The starting design was a nanobody modeled against a glutathione-dependent peroxiredoxin from Myxococcota, where it sat on a patch made mostly of loops and a short stretch of strand.

Target sequence: MIEVGQKIPSVTIKQATAEGGADVNPAELFAGKKVIMFSLPGAFTPTCSQKHLPGYVAELSNLKAKGVDIVACLSVNDAWVMKSWAEQHDALGKIVMLADGNGDFTKALGIEVDLAKAQMGLRARRGVIVFENGVAKSVDMEEPGKFEVSSAEACSRKLG

Starting nanobody: QVQLQESGGGLVQPGGSLRLSCAASGSISDYDGDGWYRQAPGKQREPVAISILGEFTEYAEPVKGRFTISRDNAQNKVYLQMNSLKPEDTAVYYCWLQGLRSGSESWGQGTQVTVSS

Backbone model:
Amino acid sequence: MIEVGQKIPSVTIKQATAEGGADVNPAELFAGKKVIMFSLPGAFTPTCSQKHLPGYVAELSNLKAKGVDIVACLSVNDAWVMKSWAEQHDALGKIVMLADGNGDFTKALGIEVDLAKAQMGLRARRGVIVFENGVAKSVDMEEPGKFEVSSAEACSRKLG
Amino acid sequence: QVQLQESGGGLVQPGGSLRLSCAASGSISDYDGDGWYRQAPGKQREPVAISILGEFTEYAEPVKGRFTISRDNAQNKVYLQMNSLKPEDTAVYYCWLQGLRSGSESWGQGTQVTVSS
């Protein structure tokens, strides 16, 4: 798992856009910027749709006022799924929707989890990573059954 | 390896309720999977409730709407709330934990639940 002080891995994935998927390398996108990247097990799943993504949409203006350049959502889903999900939550064009459909970036970060028993395959853990100029400044992953450290509110308090 | 011990089983009338508790000998925070299985006389052990990451929960069809799984990481416990119990729920109930990255599994010894008049 990525640790504080380590550089963001250089992996090309998709960003969900109005036209579908576009190639993006988060290491290049986040260079020189203060970034909050939250991760979650999947688009359209209960906690992700009810709390996690909507929380960051609601807090976006406040987070930007605290010096955040980019708020990004990472999920092991294809870009078409991520686009439709982002549209449902009014997130498209506001939250950078990182569609890691093959899980390559998720695995490079070391935040993968095997959800085969839920018939979801390999997915990303729920958490949040703050990057400054591509270096991890905090890494907070949720314990099973919790939604406490990765919420927009928790991240906003930490930025202080 | 974490050791598991179930409690809360017993005899209950149809329509009644029981809460099973599963106490772990150590921290359960590293176990991404938690669940309950049951084995009735003459049948194979079957899953009753499986929870992954404490949020992706599947129930066997006969128990949907009647049983609820939960976990308490601070107390190192897993629970099964069983409501509207029926005679066909009579079985030995087993607690189960799995570390999904490591693949390690832990099983309890079982607790008898008997639903009868």

Residues are numbered sequentially along each chain, not by an antibody scheme. The nanobody's second binding loop, CDR2, supplied much of the interface. Its Ile52, Leu53 and Phe56 gathered around target Leu115, while its Glu55 formed a salt bridge with target Arg126. From CDR1, Ser29 and Asp32 reached target Glu143 and Arg125, respectively. In CDR3, Trp96 lay against target Lys117 and Arg101 against target Arg125, while framework residues Arg71 and Asn73 met target Pro144.

Each mutant was built on the best design so far and compared with it. All structures and binding effects were computed, and none has been tested in the lab.

## Glu55→Ser

Glu55→Ser made predicted binding much weaker. The CDR2 glutamate had paired with the positive charge of target Arg126, and serine is both neutral and shorter. The mutant could not be placed reliably on the target, so its contacts are unknown, but losing the salt bridge is a likely cause.

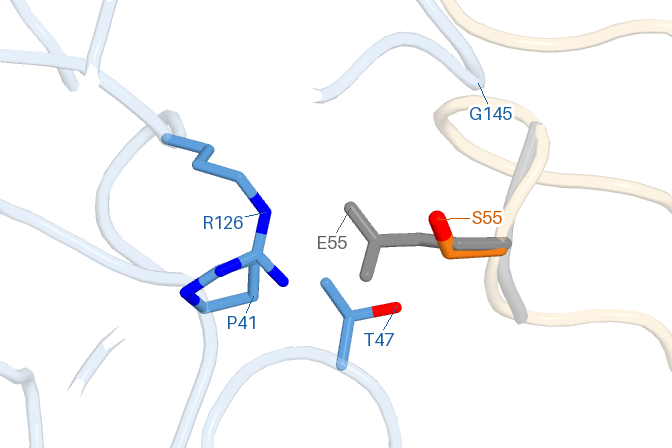
Binder Glu55→Ser, with the old side chain in gray, the new one in orange, and target Pro41, Thr47, Arg126 and Gly145 in blue. Dashes in these pictures mark polar contacts in a single prediction; some don't hold up in repeat predictions, and the text doesn't count them.

## Ser29→Pro + Asp32→Leu + Phe56→Tyr

Predicted binding was weaker with Ser29→Pro + Asp32→Leu + Phe56→Tyr. The CDR1 mutations removed the groups that had hydrogen-bonded to target Glu143 and paired with target Arg125, while the CDR2 mutation added a hydroxyl to an interface ring. No dependable pose emerged, and this mutant alone could not show which change mattered.

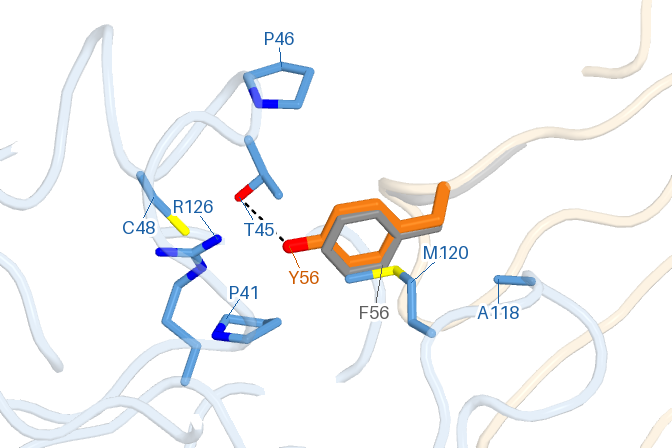
Binder Phe56→Tyr near target residues including Pro41, Thr45, Pro46 and Met120.

## Phe56→Tyr

On its own, Phe56→Tyr also weakened predicted binding. The phenylalanine had nestled among target Pro41, Thr45, Leu115 and Met120, a largely nonpolar group. Tyrosine's hydroxyl needs extra room and a hydrogen-bond partner, and this spot may offer neither, although the mutant's placement was too uncertain to tell.

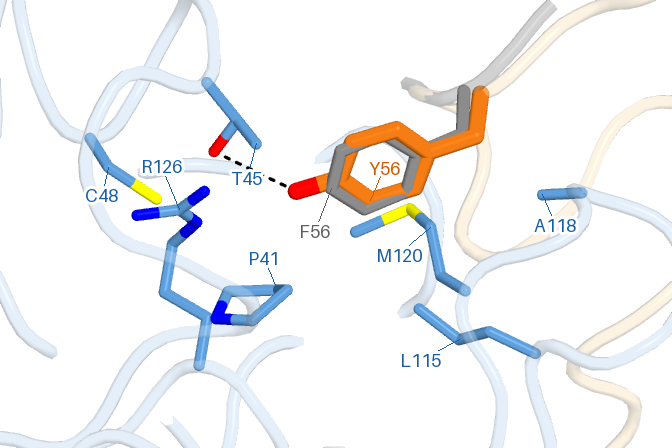
Binder Phe56→Tyr among target residues including Pro41, Thr45, Leu115 and Met120.

## Gly54→Phe

The CDR2 mutation Gly54→Phe gave weaker predicted binding. Glycine had only grazed target Pro144 and Gly145, right beside the backbone hydrogen bond between binder Leu53 and target Gly145. A bulky ring might crowd that close approach or change the loop's shape, but there was no trustworthy pose to confirm either idea.

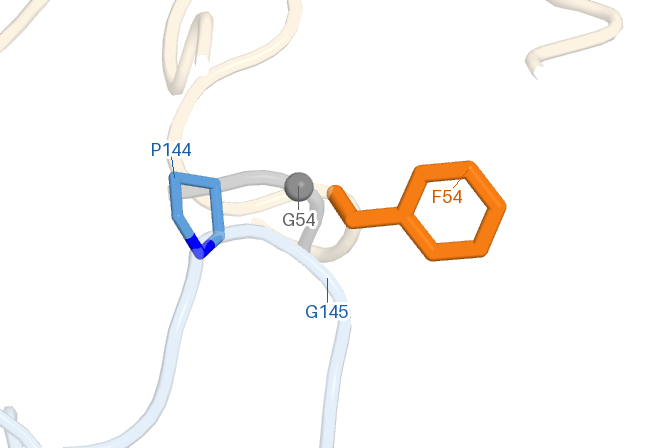
Binder Gly54→Phe beside target Pro144 and Gly145.

## Trp96→Gln

With Trp96→Gln in CDR3, predicted binding was essentially unchanged. Tryptophan had rested against target Lys117, which glutamine hardly reached. Meanwhile, binder Gln98 gained a hydrogen bond to that lysine and binder Ser29 settled against target Glu143, perhaps making up the difference. The mutation was not kept.

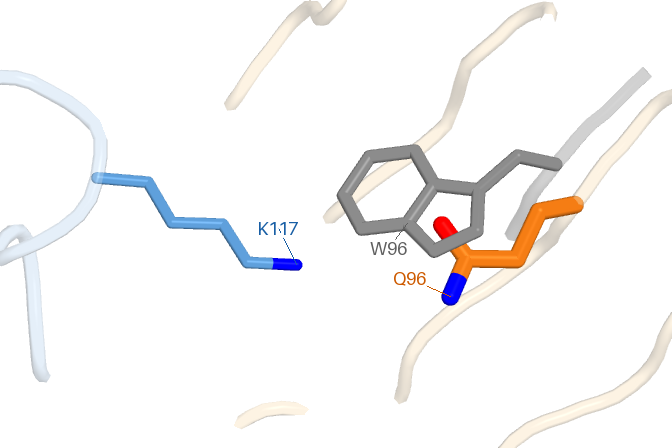
Binder Trp96→Gln next to target Lys117.

## Asp32→Val

Asp32→Val left predicted binding about the same. This CDR1 position traded its salt bridge with target Arg125 for nonpolar contact with target Val113 and Pro144. Among other shifts, binder Glu105 gained a salt bridge to target Lys117, while binder Ser29 lost its hydrogen bond and binder Phe56 lost touch with target Leu115. Gains and losses seemed to cancel, and the starting design stayed.

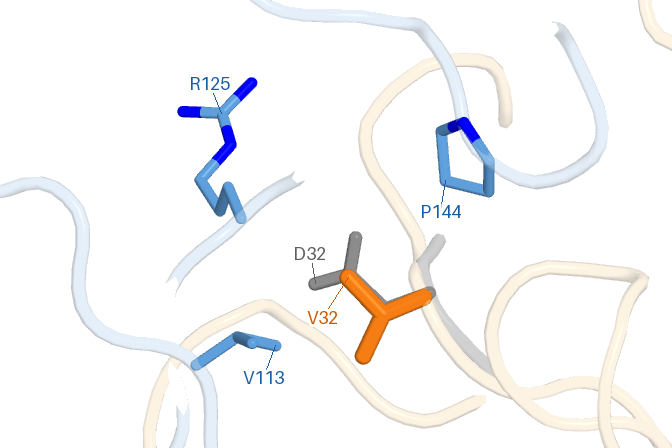
Binder Asp32→Val with target Val113, Arg125 and Pro144.

## Ser29→Phe + Ile52→Asn + Gly54→Asp

Together, Ser29→Phe + Ile52→Asn + Gly54→Asp weakened predicted binding. They removed the hydroxyl that had bonded to target Glu143, put a polar residue where isoleucine had met target Leu115 and Lys117, and added a charge where glycine had skirted target Pro144. Any of these could have hurt, and the mutant's binding mode remained unclear.

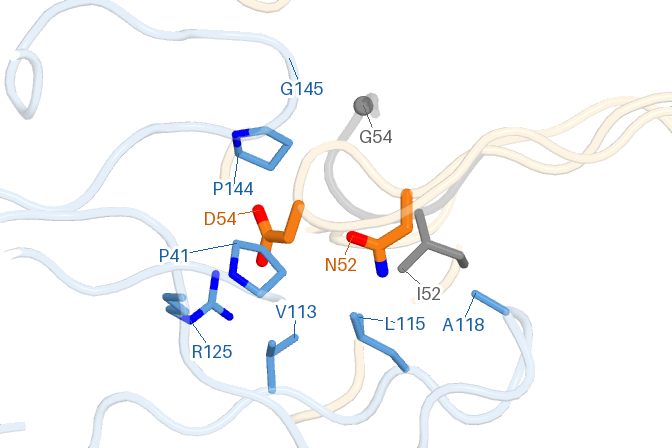
Binder Gly54→Asp + Ile52→Asn laid onto the earlier design's pose, with target residues including Leu115, Ala118, Pro144 and Gly145.

## Ile52→Leu

Ile52→Leu made predicted binding stronger. Leucine kept this CDR2 position's contacts with target Leu115 and Lys117 and also reached Ala118. The two side chains are the same size, but leucine branches farther from the backbone, which may fit this target loop better. Binder Leu53 also picked up target Pro41, and binder Arg101 no longer held its charge close to the like charge of target Arg125. This became the best design so far.

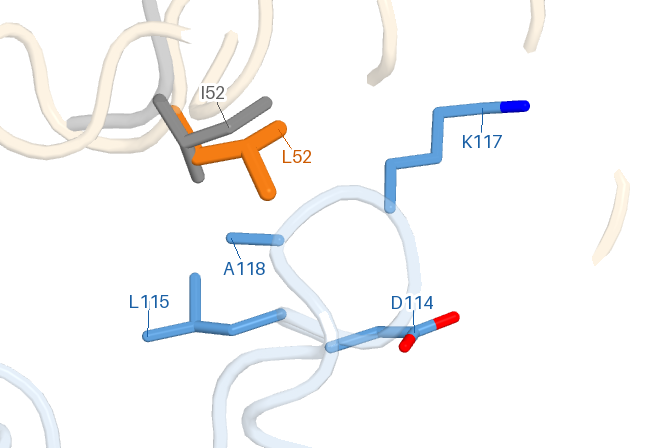
Binder Ile52→Leu alongside target Asp114, Leu115, Lys117 and Ala118.

## Glu55→Leu

Predicted binding became much weaker with Glu55→Leu. Leucine is closer to glutamate in size than serine is, but it cannot form a salt bridge with target Arg126 either, and again no reliable pose was found. Two such different replacements faring badly suggests that the negative charge was what counted.

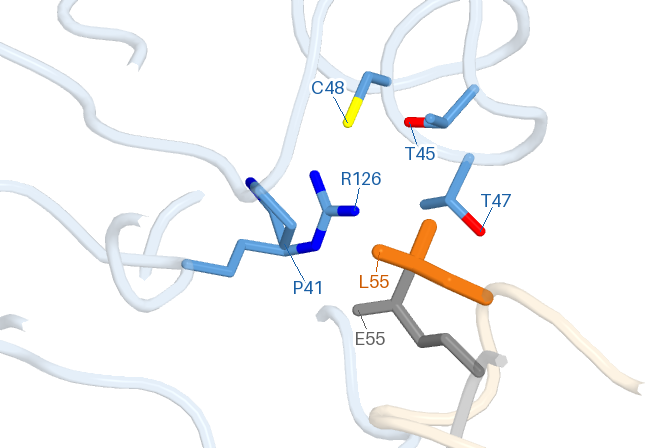
Binder Glu55→Leu near target Pro41, Thr45, Thr47, Cys48 and Arg126.

## Asp32→Tyr

The CDR1 mutation Asp32→Tyr gave stronger predicted binding. Aspartate had touched target Val113 and paired with Arg125. Tyrosine gave up that salt bridge, lay along target Val113, Asp114 and Leu115, and hydrogen-bonded to the backbone of Asp114. A broad ring with a polar tip plausibly suits this strand, whereas the small valine tried earlier had only broken even. Tyr32 was carried forward with Leu52.

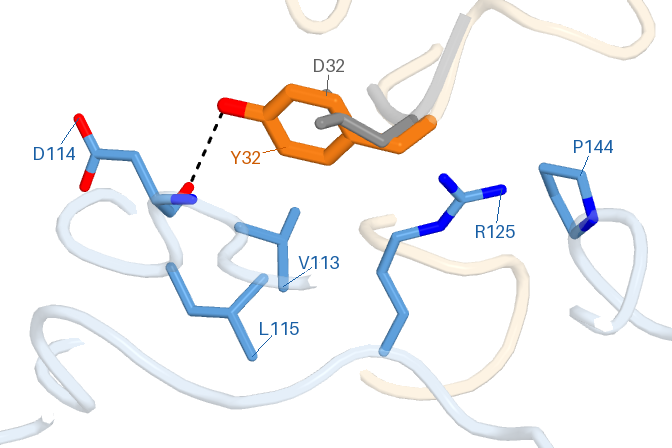
Binder Asp32→Tyr with target Val113, Asp114, Leu115, Arg125 and Pro144.

## Gly54→Asn + Phe56→Asn + Leu100→Met

Combining Gly54→Asn + Phe56→Asn + Leu100→Met left predicted binding much weaker. The nanobody lost the glycine beside target Pro144 and Gly145, the ring against target Pro41 and Met120, and the CDR3 leucine that had met target Val113 and Arg125. Losing the ring is a reasonable suspect, but with simultaneous changes and an uncertain pose, the cause could not be isolated.

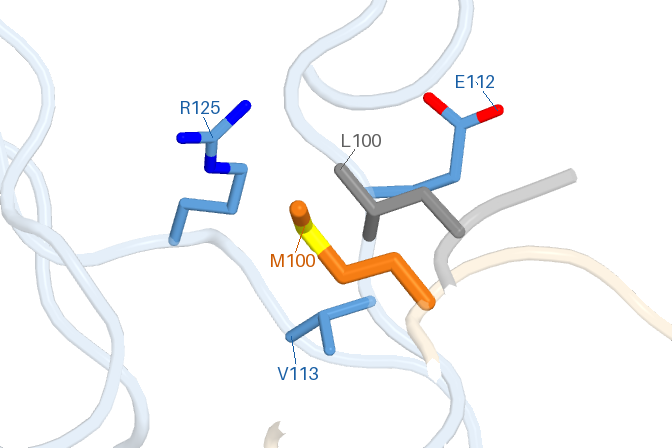
Binder Leu100→Met beside target Glu112, Val113 and Arg125.

## Tyr31→Ile

Tyr31→Ile in CDR1 weakened predicted binding. Both the old and new residues made only glancing contact with target Pro144, so the contacts do not explain the result.

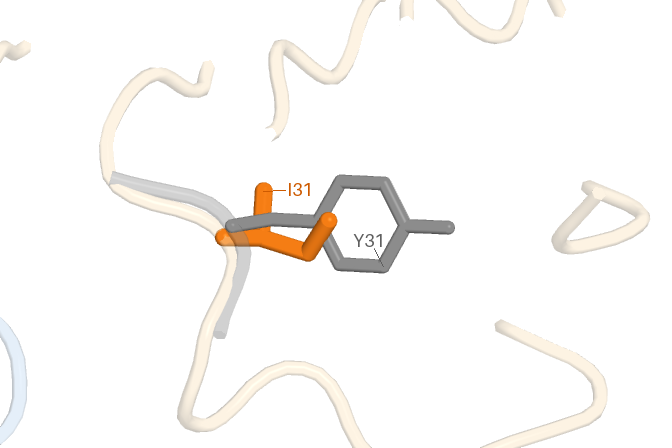
Binder Tyr31→Ile, with no target residue close enough to be drawn.

## Ser29→Ile + Thr57→Ile + Leu100→Phe

Predicted binding was stronger with Ser29→Ile + Thr57→Ile + Leu100→Phe. Binder position 29 still lay against target Glu143, position 100 still met target Val113 and Arg125, and position 57 in CDR2 had no consistent target contact before or after. Larger side chains may have covered the same partners more fully, and an aromatic ring can stack against arginine. No single mutation can take the credit, and all three were kept.

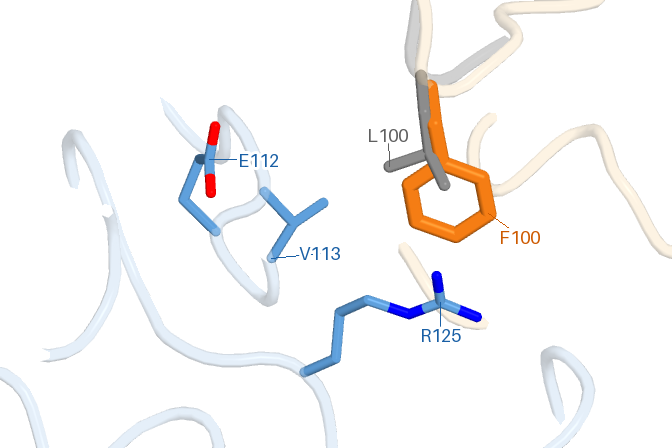
Binder Leu100→Phe beside target Glu112, Val113 and Arg125.

## Leu52→Ala

Leu52→Ala led to weaker predicted binding. Where leucine had pressed against target Leu115, Lys117 and Ala118, alanine only brushed Leu115 and Ala118. Binder Glu58 also lost its contact with target Ala118. A lone methyl group was probably too small to fill the space.

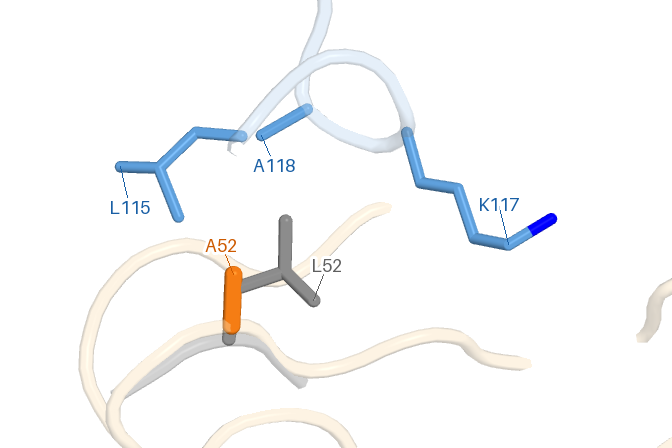
Binder Leu52→Ala facing target Leu115, Lys117 and Ala118.

## Leu52→Ile

The reversion Leu52→Ile made predicted binding much weaker. Of leucine's target partners, isoleucine kept only Leu115. Binder Ile50 also lost target Lys117, and binder Glu58 lost target Ala118. Since isoleucine cost more than the smaller alanine, shape seems to matter beyond bulk, perhaps because a branch next to the backbone disturbs neighboring contacts.

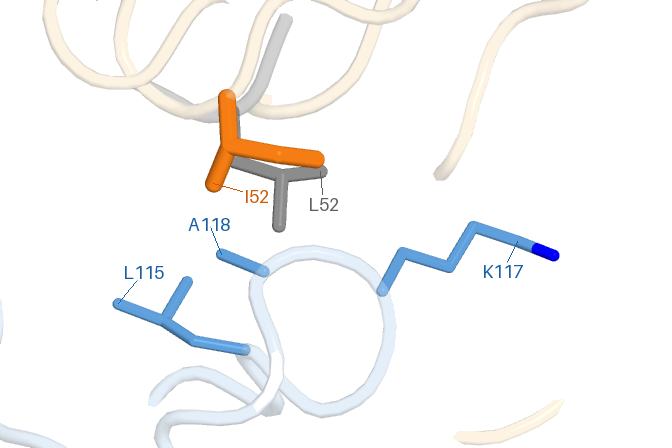
Binder Leu52→Ile facing target Leu115, Lys117 and Ala118.

## Tyr31→Ala

With Tyr31→Ala, predicted binding was weaker. Alanine, like tyrosine, scarcely met target Pro144, so the contacts again offer no explanation. The ring might help shape CDR1, which would fit the losses with both isoleucine and alanine.

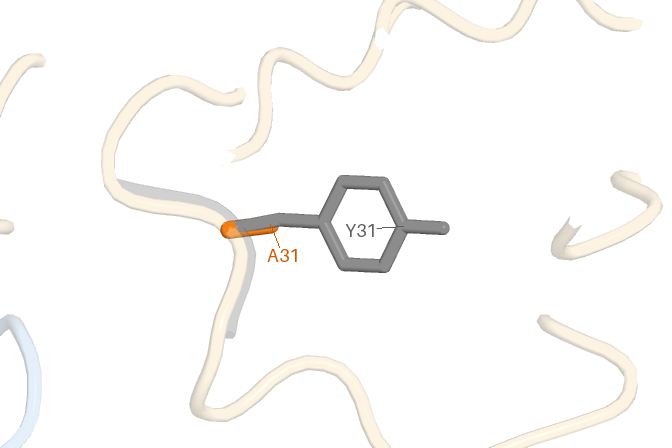
Binder Tyr31→Ala, with no target residue near enough to appear.

## Tyr32→Val

Tyr32→Val gave much weaker predicted binding. Valine still touched target Val113 but lost Asp114, Leu115 and the hydrogen bond to the target backbone. Binder Gln98 bonded to the backbone of target Asp114 instead, while binder Glu58 lost target Ala118. That substitute hydrogen bond apparently could not make up for the ring's broad contact, and tyrosine stayed.

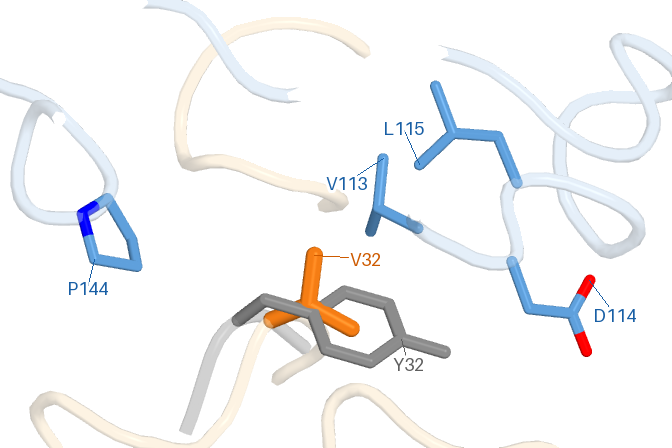
Binder Tyr32→Val with target Val113, Asp114, Leu115 and Pro144.

## The final design and what the target favors

The best design overall carried Ser29→Ile + Asp32→Tyr + Ile52→Leu + Thr57→Ile + Leu100→Phe. Its predicted binding was much stronger than the starting design's, and its interface was modeled with confidence.

Final nanobody: QVQLQESGGGLVQPGGSLRLSCAASGSIIDYYGDGWYRQAPGKQREPVAISLLGEFIEYAEPVKGRFTISRDNAQNKVYLQMNSLKPEDTAVYYCWLQGFRSGSESWGQGTQVTVSS

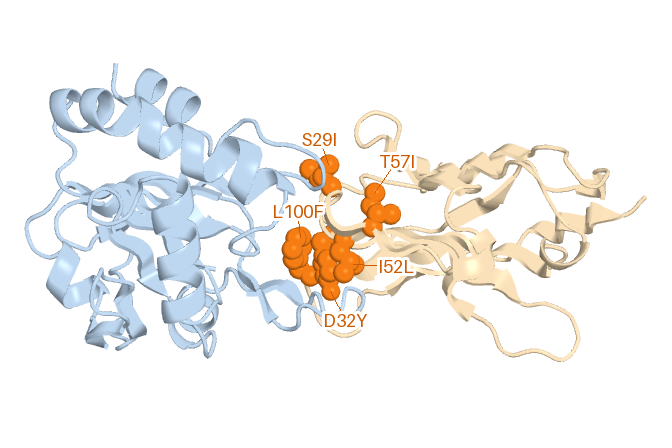
The whole final complex, with the target in pale blue, the binder in pale orange and the side chains that differ from the start as orange spheres.

The predictions favor a closely fitted nonpolar core around target Leu115. On the binder, that means leucine at 52 to reach target Lys117 and Ala118, Leu53 against target Pro41 and Val113 with a backbone hydrogen bond to Gly145, and phenylalanine at 56 against target Pro41, Thr45 and Met120. Beside this core, they favor glutamate at 55 to pair with target Arg126, and tyrosine at 32 to cover the target strand and bond to its backbone at Asp114.

Around the edge, binder Tyr37, Ile50 and Trp96 met target Lys117 in the final model, and binder Arg71 and Asn73 held target Pro144. The binder's Ile29, Ile57 and Phe100 are supported only as a set.

For strong predicted binding, the binder changes to avoid are removing the charge at 55, putting isoleucine or alanine at 52, adding a hydroxyl at 56, and shrinking Tyr32 to valine. The predictions also favor leaving glycine at 54 and keeping tyrosine at 31, even though neither made much contact with the target.